Student: The target is the flagellar protein FliL from Chromobacteriaceae: MTIKTWVMAVSLGMAVAAAGATATWFVLKGPQHKATAEAPETVAQDKTVYKYLSVDKVIVMLRDPADSAQPHYLAVDLVIKVAAEKEAETKEQLPLLRSIALRSLSNYAPDKARSMTVDQTTAALNKAFDEDYVHSHSDKPFKTALISKLIIE

The starting minibinder has 66 residues: GLLETLVKTFKSLVKTAKRIGKPHVKRIAKLFTEAAEEILEEYSPEEAIEIMIYYIEGMTQLVRAA

In silico complex, binder last:
């Protein structure tokens, strides 16, 4: 399937968080009072292991021709939070997520984009993702998208 | 093919943007080029076509604004 090709490339972007950093994060972050117990395998279901996938360089030019001397762009790097068992499925869909993000962001004027907080932009993108999955009658395989970098110039 | 035509168009726009010579324009063109290279390397042709259309629109706006 066409989705498999980009999954491998996106895993290189995920290496920014690096396997070492990700592993260290889980070890250091993990609530040891839950993870250090030798829980029976049948009980391990109460702890979700999350993976983080990257969708970098989502770049659009903003739709404002009023400034003929200076073009304005918006660039977003996204981190997709996903349960470990859904990681592979989500990796296959990262190009779809990039397309949805590009479509959603391409309609902003610079003044509108600058007036939005990171939280508002994050909410708008997650809403766009949710709506696309509802429209396609599919379950969203990831928990949420987070903005790791936002540049508007 | 369609993707090949879109890539040629995109590269022409990047060349035009670089000829403008403004540092801000060159930086933005470089950002779009890097994004496009990633897409073309890792995406299926069908998905790359859709994304390249957005990048061509972005580069067109960049050239027009400059």
């Amino acid at each position: 399937m066409t989705i498999k090709t980009w999954v491998m490339a996106v895993s290189l972007g995920m290496a920014v968080a690096a396997a070492g950093a990700t592993a260290t994060w889980f070890v250091l972050k993990g609530p040891q009072h839950k993870a250090t117990a030798e829980a029976p395998e049948t009980v391990a279901q109460d702890k979700t292991v999350y993976k983080y996938l990257s969708v970098d360089k989502v770049i659009v030019m903003l739709r404002d021709p009023a400034d003929s001397a200076q073009p304005h762009y918006l660039a977003v790097d996204l981190v997709i939070k996903v349960a470990a068992e859904k990681e592979a499925e989500t990796k296959e869909q990262l190009p779809l997520l990039r397309s949805i993000a590009l479509r959603s962001l391409s309609n902003y004027a610079p003044d509108k984009a600058r007036s939005m907080t990171v939280d508002q932009t994050t909410a708008a993108l997650n809403k766009a993702f949710d709506e696309d999955y509802v429209h396609s009658h599919s379950d969203k395989p990831f928990k949420t998208a987070l903005i790791s970098k936002l540049i508007i110039e | 093919g369609l993707l090949e035509t879109l890539v040629k168009t995109f590269k022409s726009l990047v060349k035009t943007a670089k000829r403008i010579g403004k540092p801000h324009v060159k930086r933005i063109a470089k950002l779009f080029t890097e994004a496009a290279e990633e897409i073309l390397e890792e995406y299926s042709p069908e998905e790359a076509i859709e994304i390249m259309i957005y990048y061509i629109e972005g580069m067109t706006q960049l050239v027009r604004a400059a």

Where do they meet?

Tutor: Binder helices 2 and 3 cover FliL's strand residues I59, V60, M61, Y73 and E153, loop residues Q70 and P71, and a helix bearing P95, R98, L102 and R103. The structures are computed rather than measured, so every effect on binding is a prediction too.

Student: What does I51P do in helix 3?

Tutor: It is predicted to strengthen binding greatly. Isoleucine lies against target R98 and L102; proline keeps only R98 here, while binder L31 and Y55 reach target I59 and binder Y54 reaches S106. Proline usually disrupts helices, but may help this one settle against FliL. This design becomes the parent sequence.

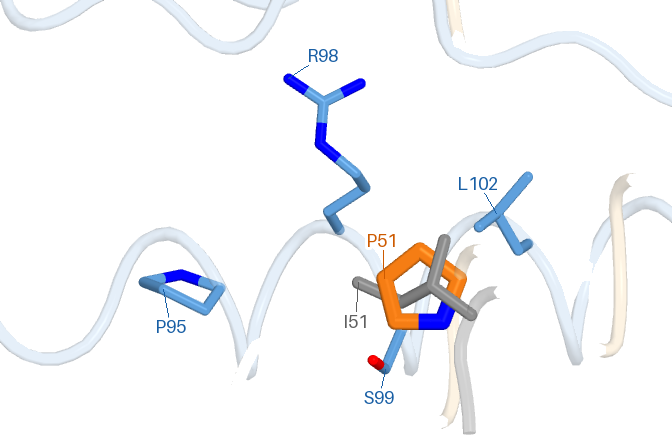
I51P near target P95, R98, S99 and L102, with the old side chain gray, the new orange and target residues blue. Dashes in these pictures mark polar contacts in a single prediction; only those that persist from model to model count as bonds in the text.

Student: And F32V, in helix 2?

Tutor: That is predicted to weaken binding sharply. Phenylalanine covers target I59, V60 and M61, whereas the valine design cannot be placed reliably. Valine is probably too short for this hydrophobic patch.

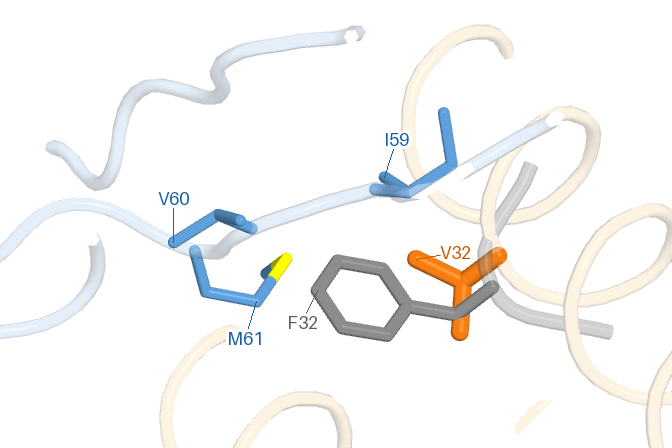
F32V beside target I59, V60 and M61.

Student: What about Y54D in helix 3?

Tutor: Binding is predicted to weaken greatly. Tyrosine rests on target L102, R103 and S106; with aspartate, no dependable arrangement emerges. A small acid apparently cannot replace the ring, even near an arginine.

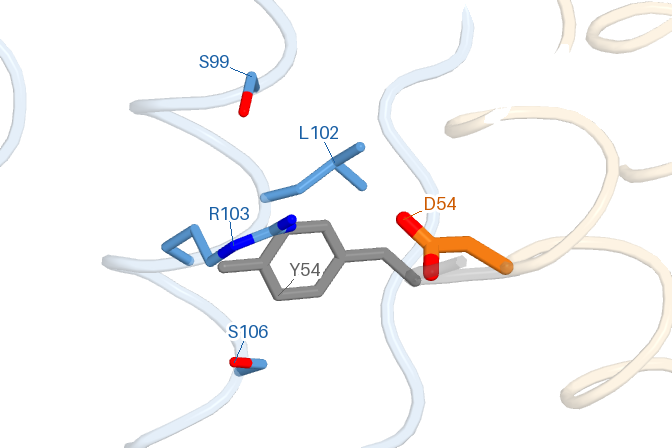
Y54D with target S99, L102, R103 and S106.

Student: How does E47L fare, early in that helix?

Tutor: It is predicted to weaken binding substantially. Glutamate sits against target P95, which leucine only grazes. The binder shifts, and its F32 trades target M61 for Y73, so the cost may come from displacing the wider interface.

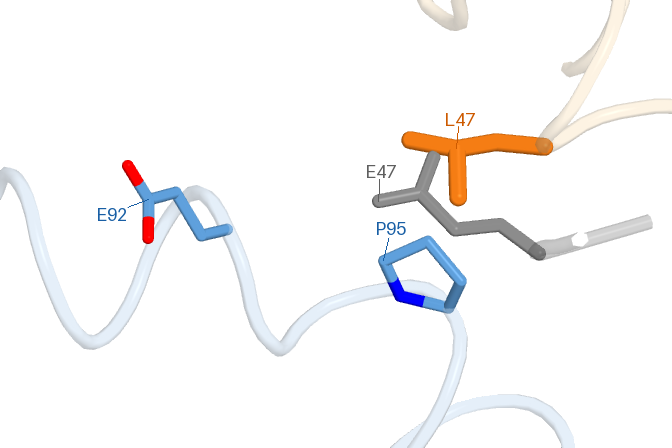
E47L near target E92 and P95.

Student: What happens with F32L?

Tutor: This mutation is predicted to weaken binding severely. No trustworthy placement replaces the ring's packing on target I59, V60 and M61. Leucine is larger than valine and still hydrophobic, suggesting that the patch needs a broad, flat partner.

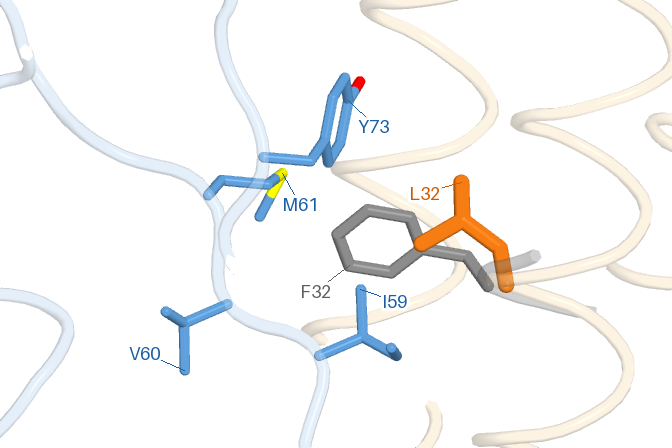
F32L among target I59, V60, M61 and Y73.

Student: And Y43I, in the loop between helices 2 and 3?

Tutor: A large weakening of binding is predicted. Tyrosine touches target P95 and R98 and hydrogen-bonds to R98. Isoleucine, shorter and without a hydroxyl, holds no lasting contact, and binder E38 loses its salt bridge to target K57.

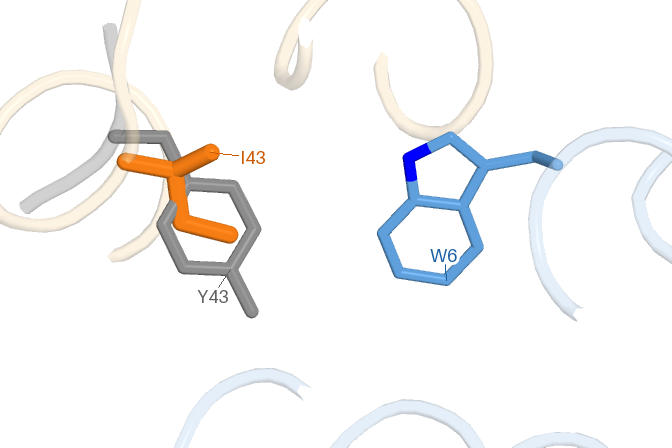
Y43I with target W6, the old binder overlaid on the new pose.

Student: What does E57F do in helix 3?

Tutor: It is predicted to weaken binding. Glutamate forms a salt bridge with target R63, while phenylalanine finds no stable partner. Losing the charge pair is the likely cost.

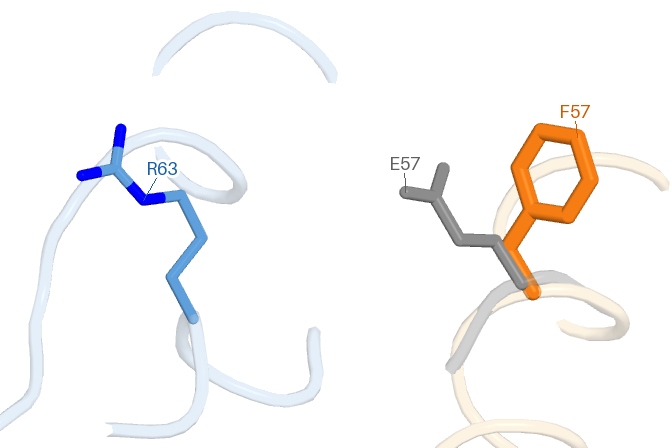
E57F beside target R63.

Student: And next door, G58V?

Tutor: Binding is predicted to weaken markedly. Glycine scarcely reaches target M61; valine packs against it, but binder F32 loses M61, and binder E38 and E50 lose target K57 and S99, respectively. Despite new contacts elsewhere, the added bulk seems to disturb the fit.

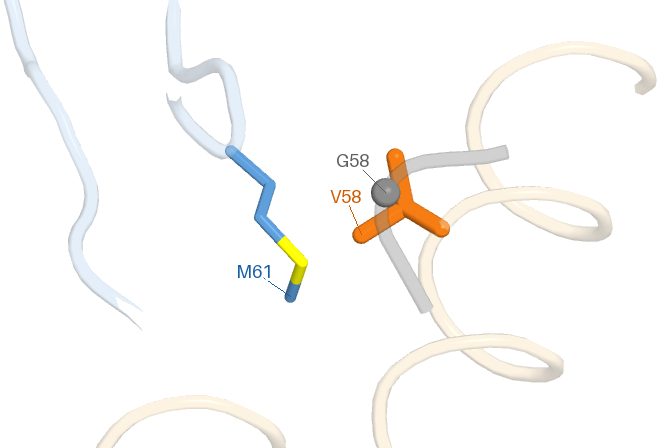
G58V beside target M61.

Student: How about E47G?

Tutor: That is predicted to weaken binding greatly. Contact with target P95 disappears and the binder moves, taking its F32 off target V60 and M61. Since leucine also shifts the binder, glutamate may help set its position.

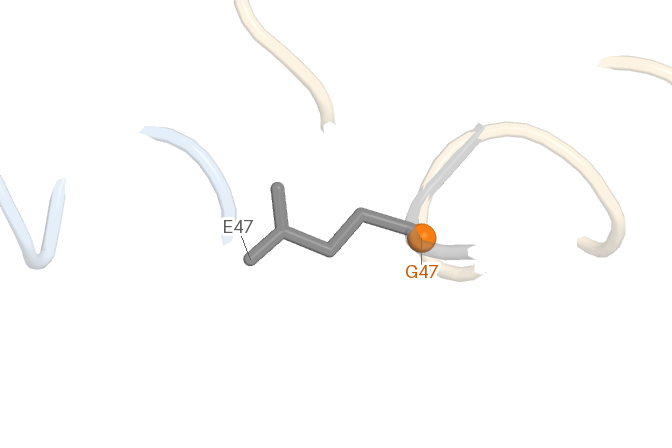
E47G with the old binder overlaid on the new pose and no target residue near enough to draw.

Student: What follows from H24R in helix 2?

Tutor: It is predicted to strengthen binding. In the parent sequence, histidine simply rests on target P71. Arginine lies against Q70 and hydrogen-bonds to the target backbone at P71 and E153, plausibly thanks to its reach and multiple donors. H24R joins I51P in the parent sequence.

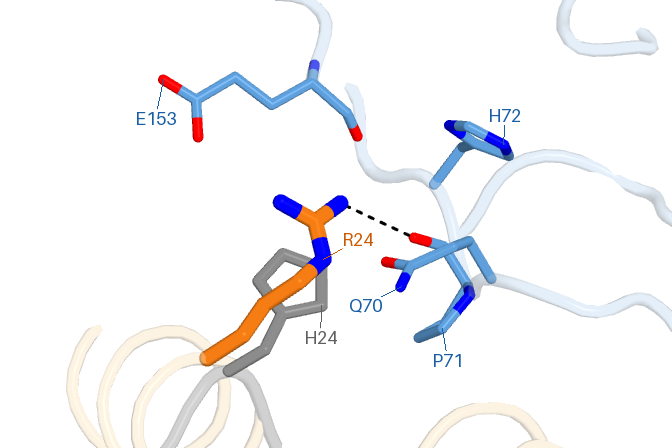
H24R among target Q70, P71, H72 and E153.

Student: And Y54R?

Tutor: Here binding is predicted to weaken sharply. Arginine keeps target L102 and R103 but loses S106, and binder P51 comes off target R98. A positive charge beside R103 may be unwelcome, though the aspartate result suggests that the missing ring matters too.

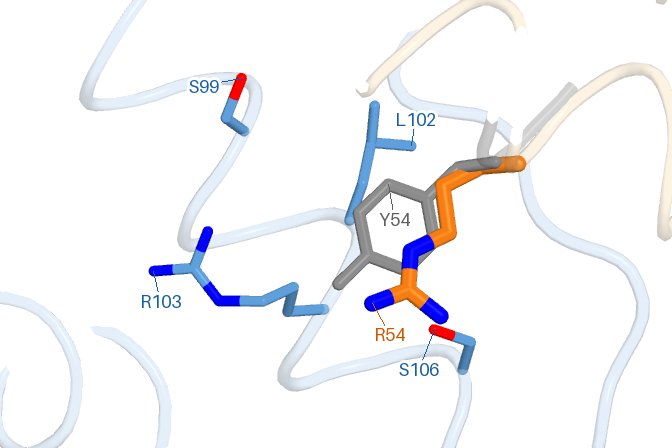
Y54R with target S99, L102, R103 and S106.

Student: What about F32H?

Tutor: It is predicted to weaken binding greatly. Histidine retains target I59 and M61 but misses V60. Its ring is smaller and more polar, so, taken with valine and leucine, it points to a need for both size and hydrophobicity.

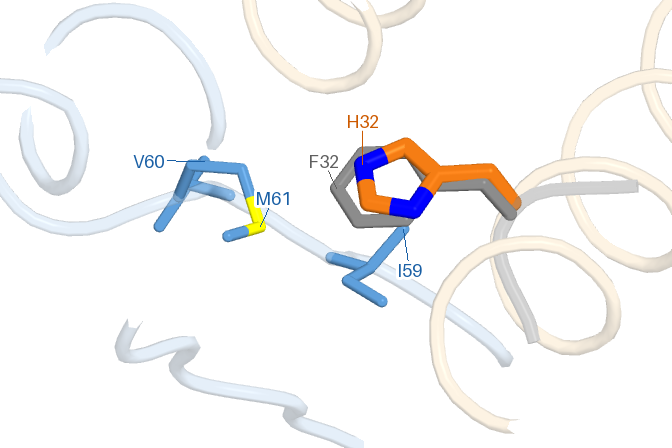
F32H against target I59, V60 and M61.

Student: How does R24V compare?

Tutor: A steep weakening of binding is predicted, and the binder's placement becomes uncertain. Valine's short, nonpolar side chain cannot reproduce arginine's hydrogen bonds to target P71 and E153, which probably explains the loss.

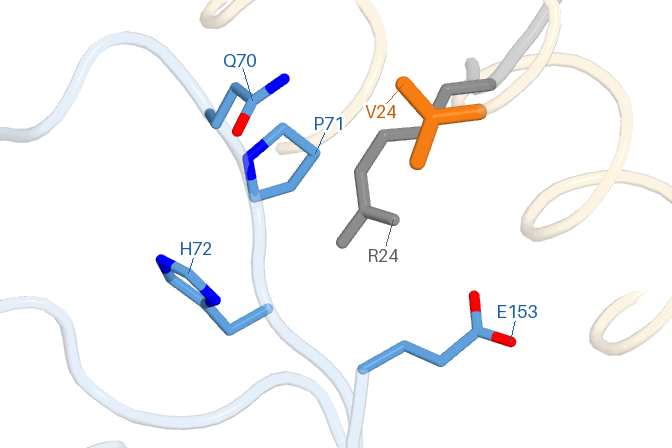
R24V near target Q70, P71, H72 and E153.

Student: What does I39V do in helix 2?

Tutor: This mutation is predicted to strengthen binding. Both side chains touch target R98, and binder L62 loses target M61, so the contacts do not explain the gain. The parent sequence now carries I51P/H24R/I39V.

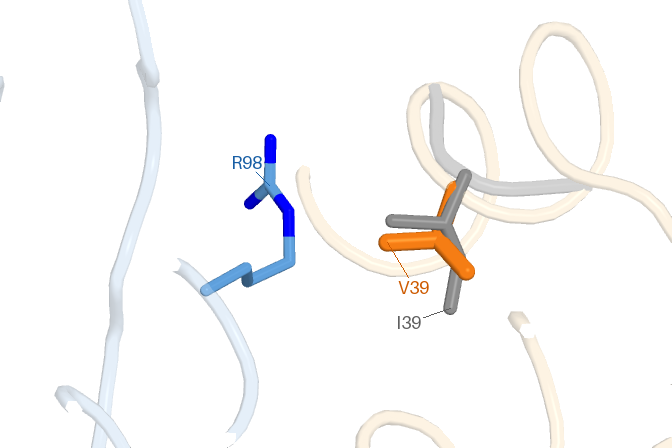
I39V beside target R98.

Student: And A35D, a turn away?

Tutor: It is predicted to weaken binding substantially. Alanine only brushes target K57 and I59. Aspartate packs against both and V58, hydrogen-bonds to the I59 backbone and forms a salt bridge with R98. However, binder F32 loses target V60 and M61, and binder L31 loses target Y73. The new polar contacts apparently cannot repay that lost packing.

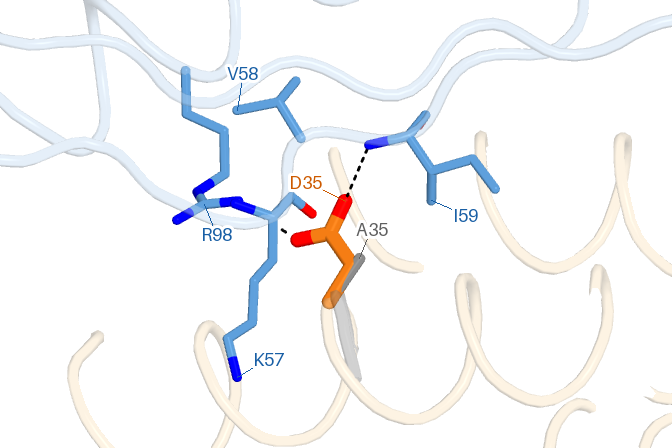
A35D with target K57, V58, I59 and R98, the old binder overlaid on the new pose.

Student: What about L31V in the same helix?

Tutor: Binding is predicted to weaken. Valine keeps leucine's contact with target Y73 and adds I59, but binder F32 loses target V60 and binder E38 loses its bridge to K57. Branching close to the backbone may alter how the helix sits.

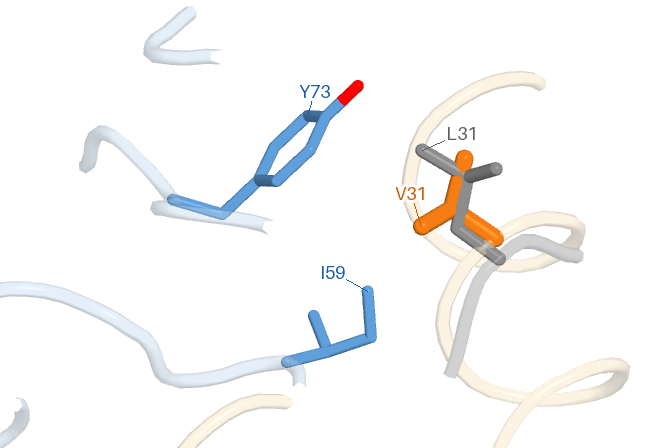
L31V beside target I59 and Y73.

Student: Which design ranks highest overall?

Tutor: H24R/I39V/I51P, which is predicted to strengthen binding greatly over the start: GLLETLVKTFKSLVKTAKRIGKPRVKRIAKLFTEAAEEVLEEYSPEEAIEPMIYYIEGMTQLVRAA

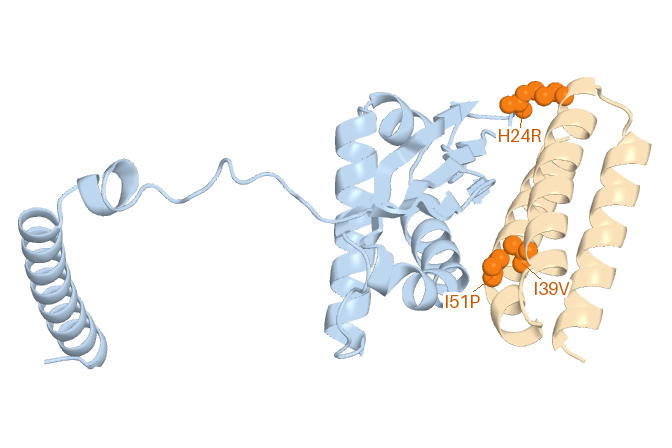
The whole complex, with FliL pale blue, the binder pale orange and the H24R/I39V/I51P side chains as orange spheres.

Student: So what does FliL want from a binder?

Tutor: The predictions favor aromatic anchors: binder F32 on target I59, V60 and M61, binder Y54 on L102, R103 and S106, and binder Y43 on P95 and R98. Around them, they favor arginine at binder position 24 for hydrogen bonds to the target backbone, leucine at 31 against target Y73, and valine at 39 and proline at 51 against target R98. Glutamates suit binder positions 47 and 57, facing target P95 and R63.

They also favor keeping binder A35 and G58 small. Avoid smaller or charged replacements for the aromatic anchors, and distrust added contacts that come with pulling binder F32 off part of its hydrophobic patch.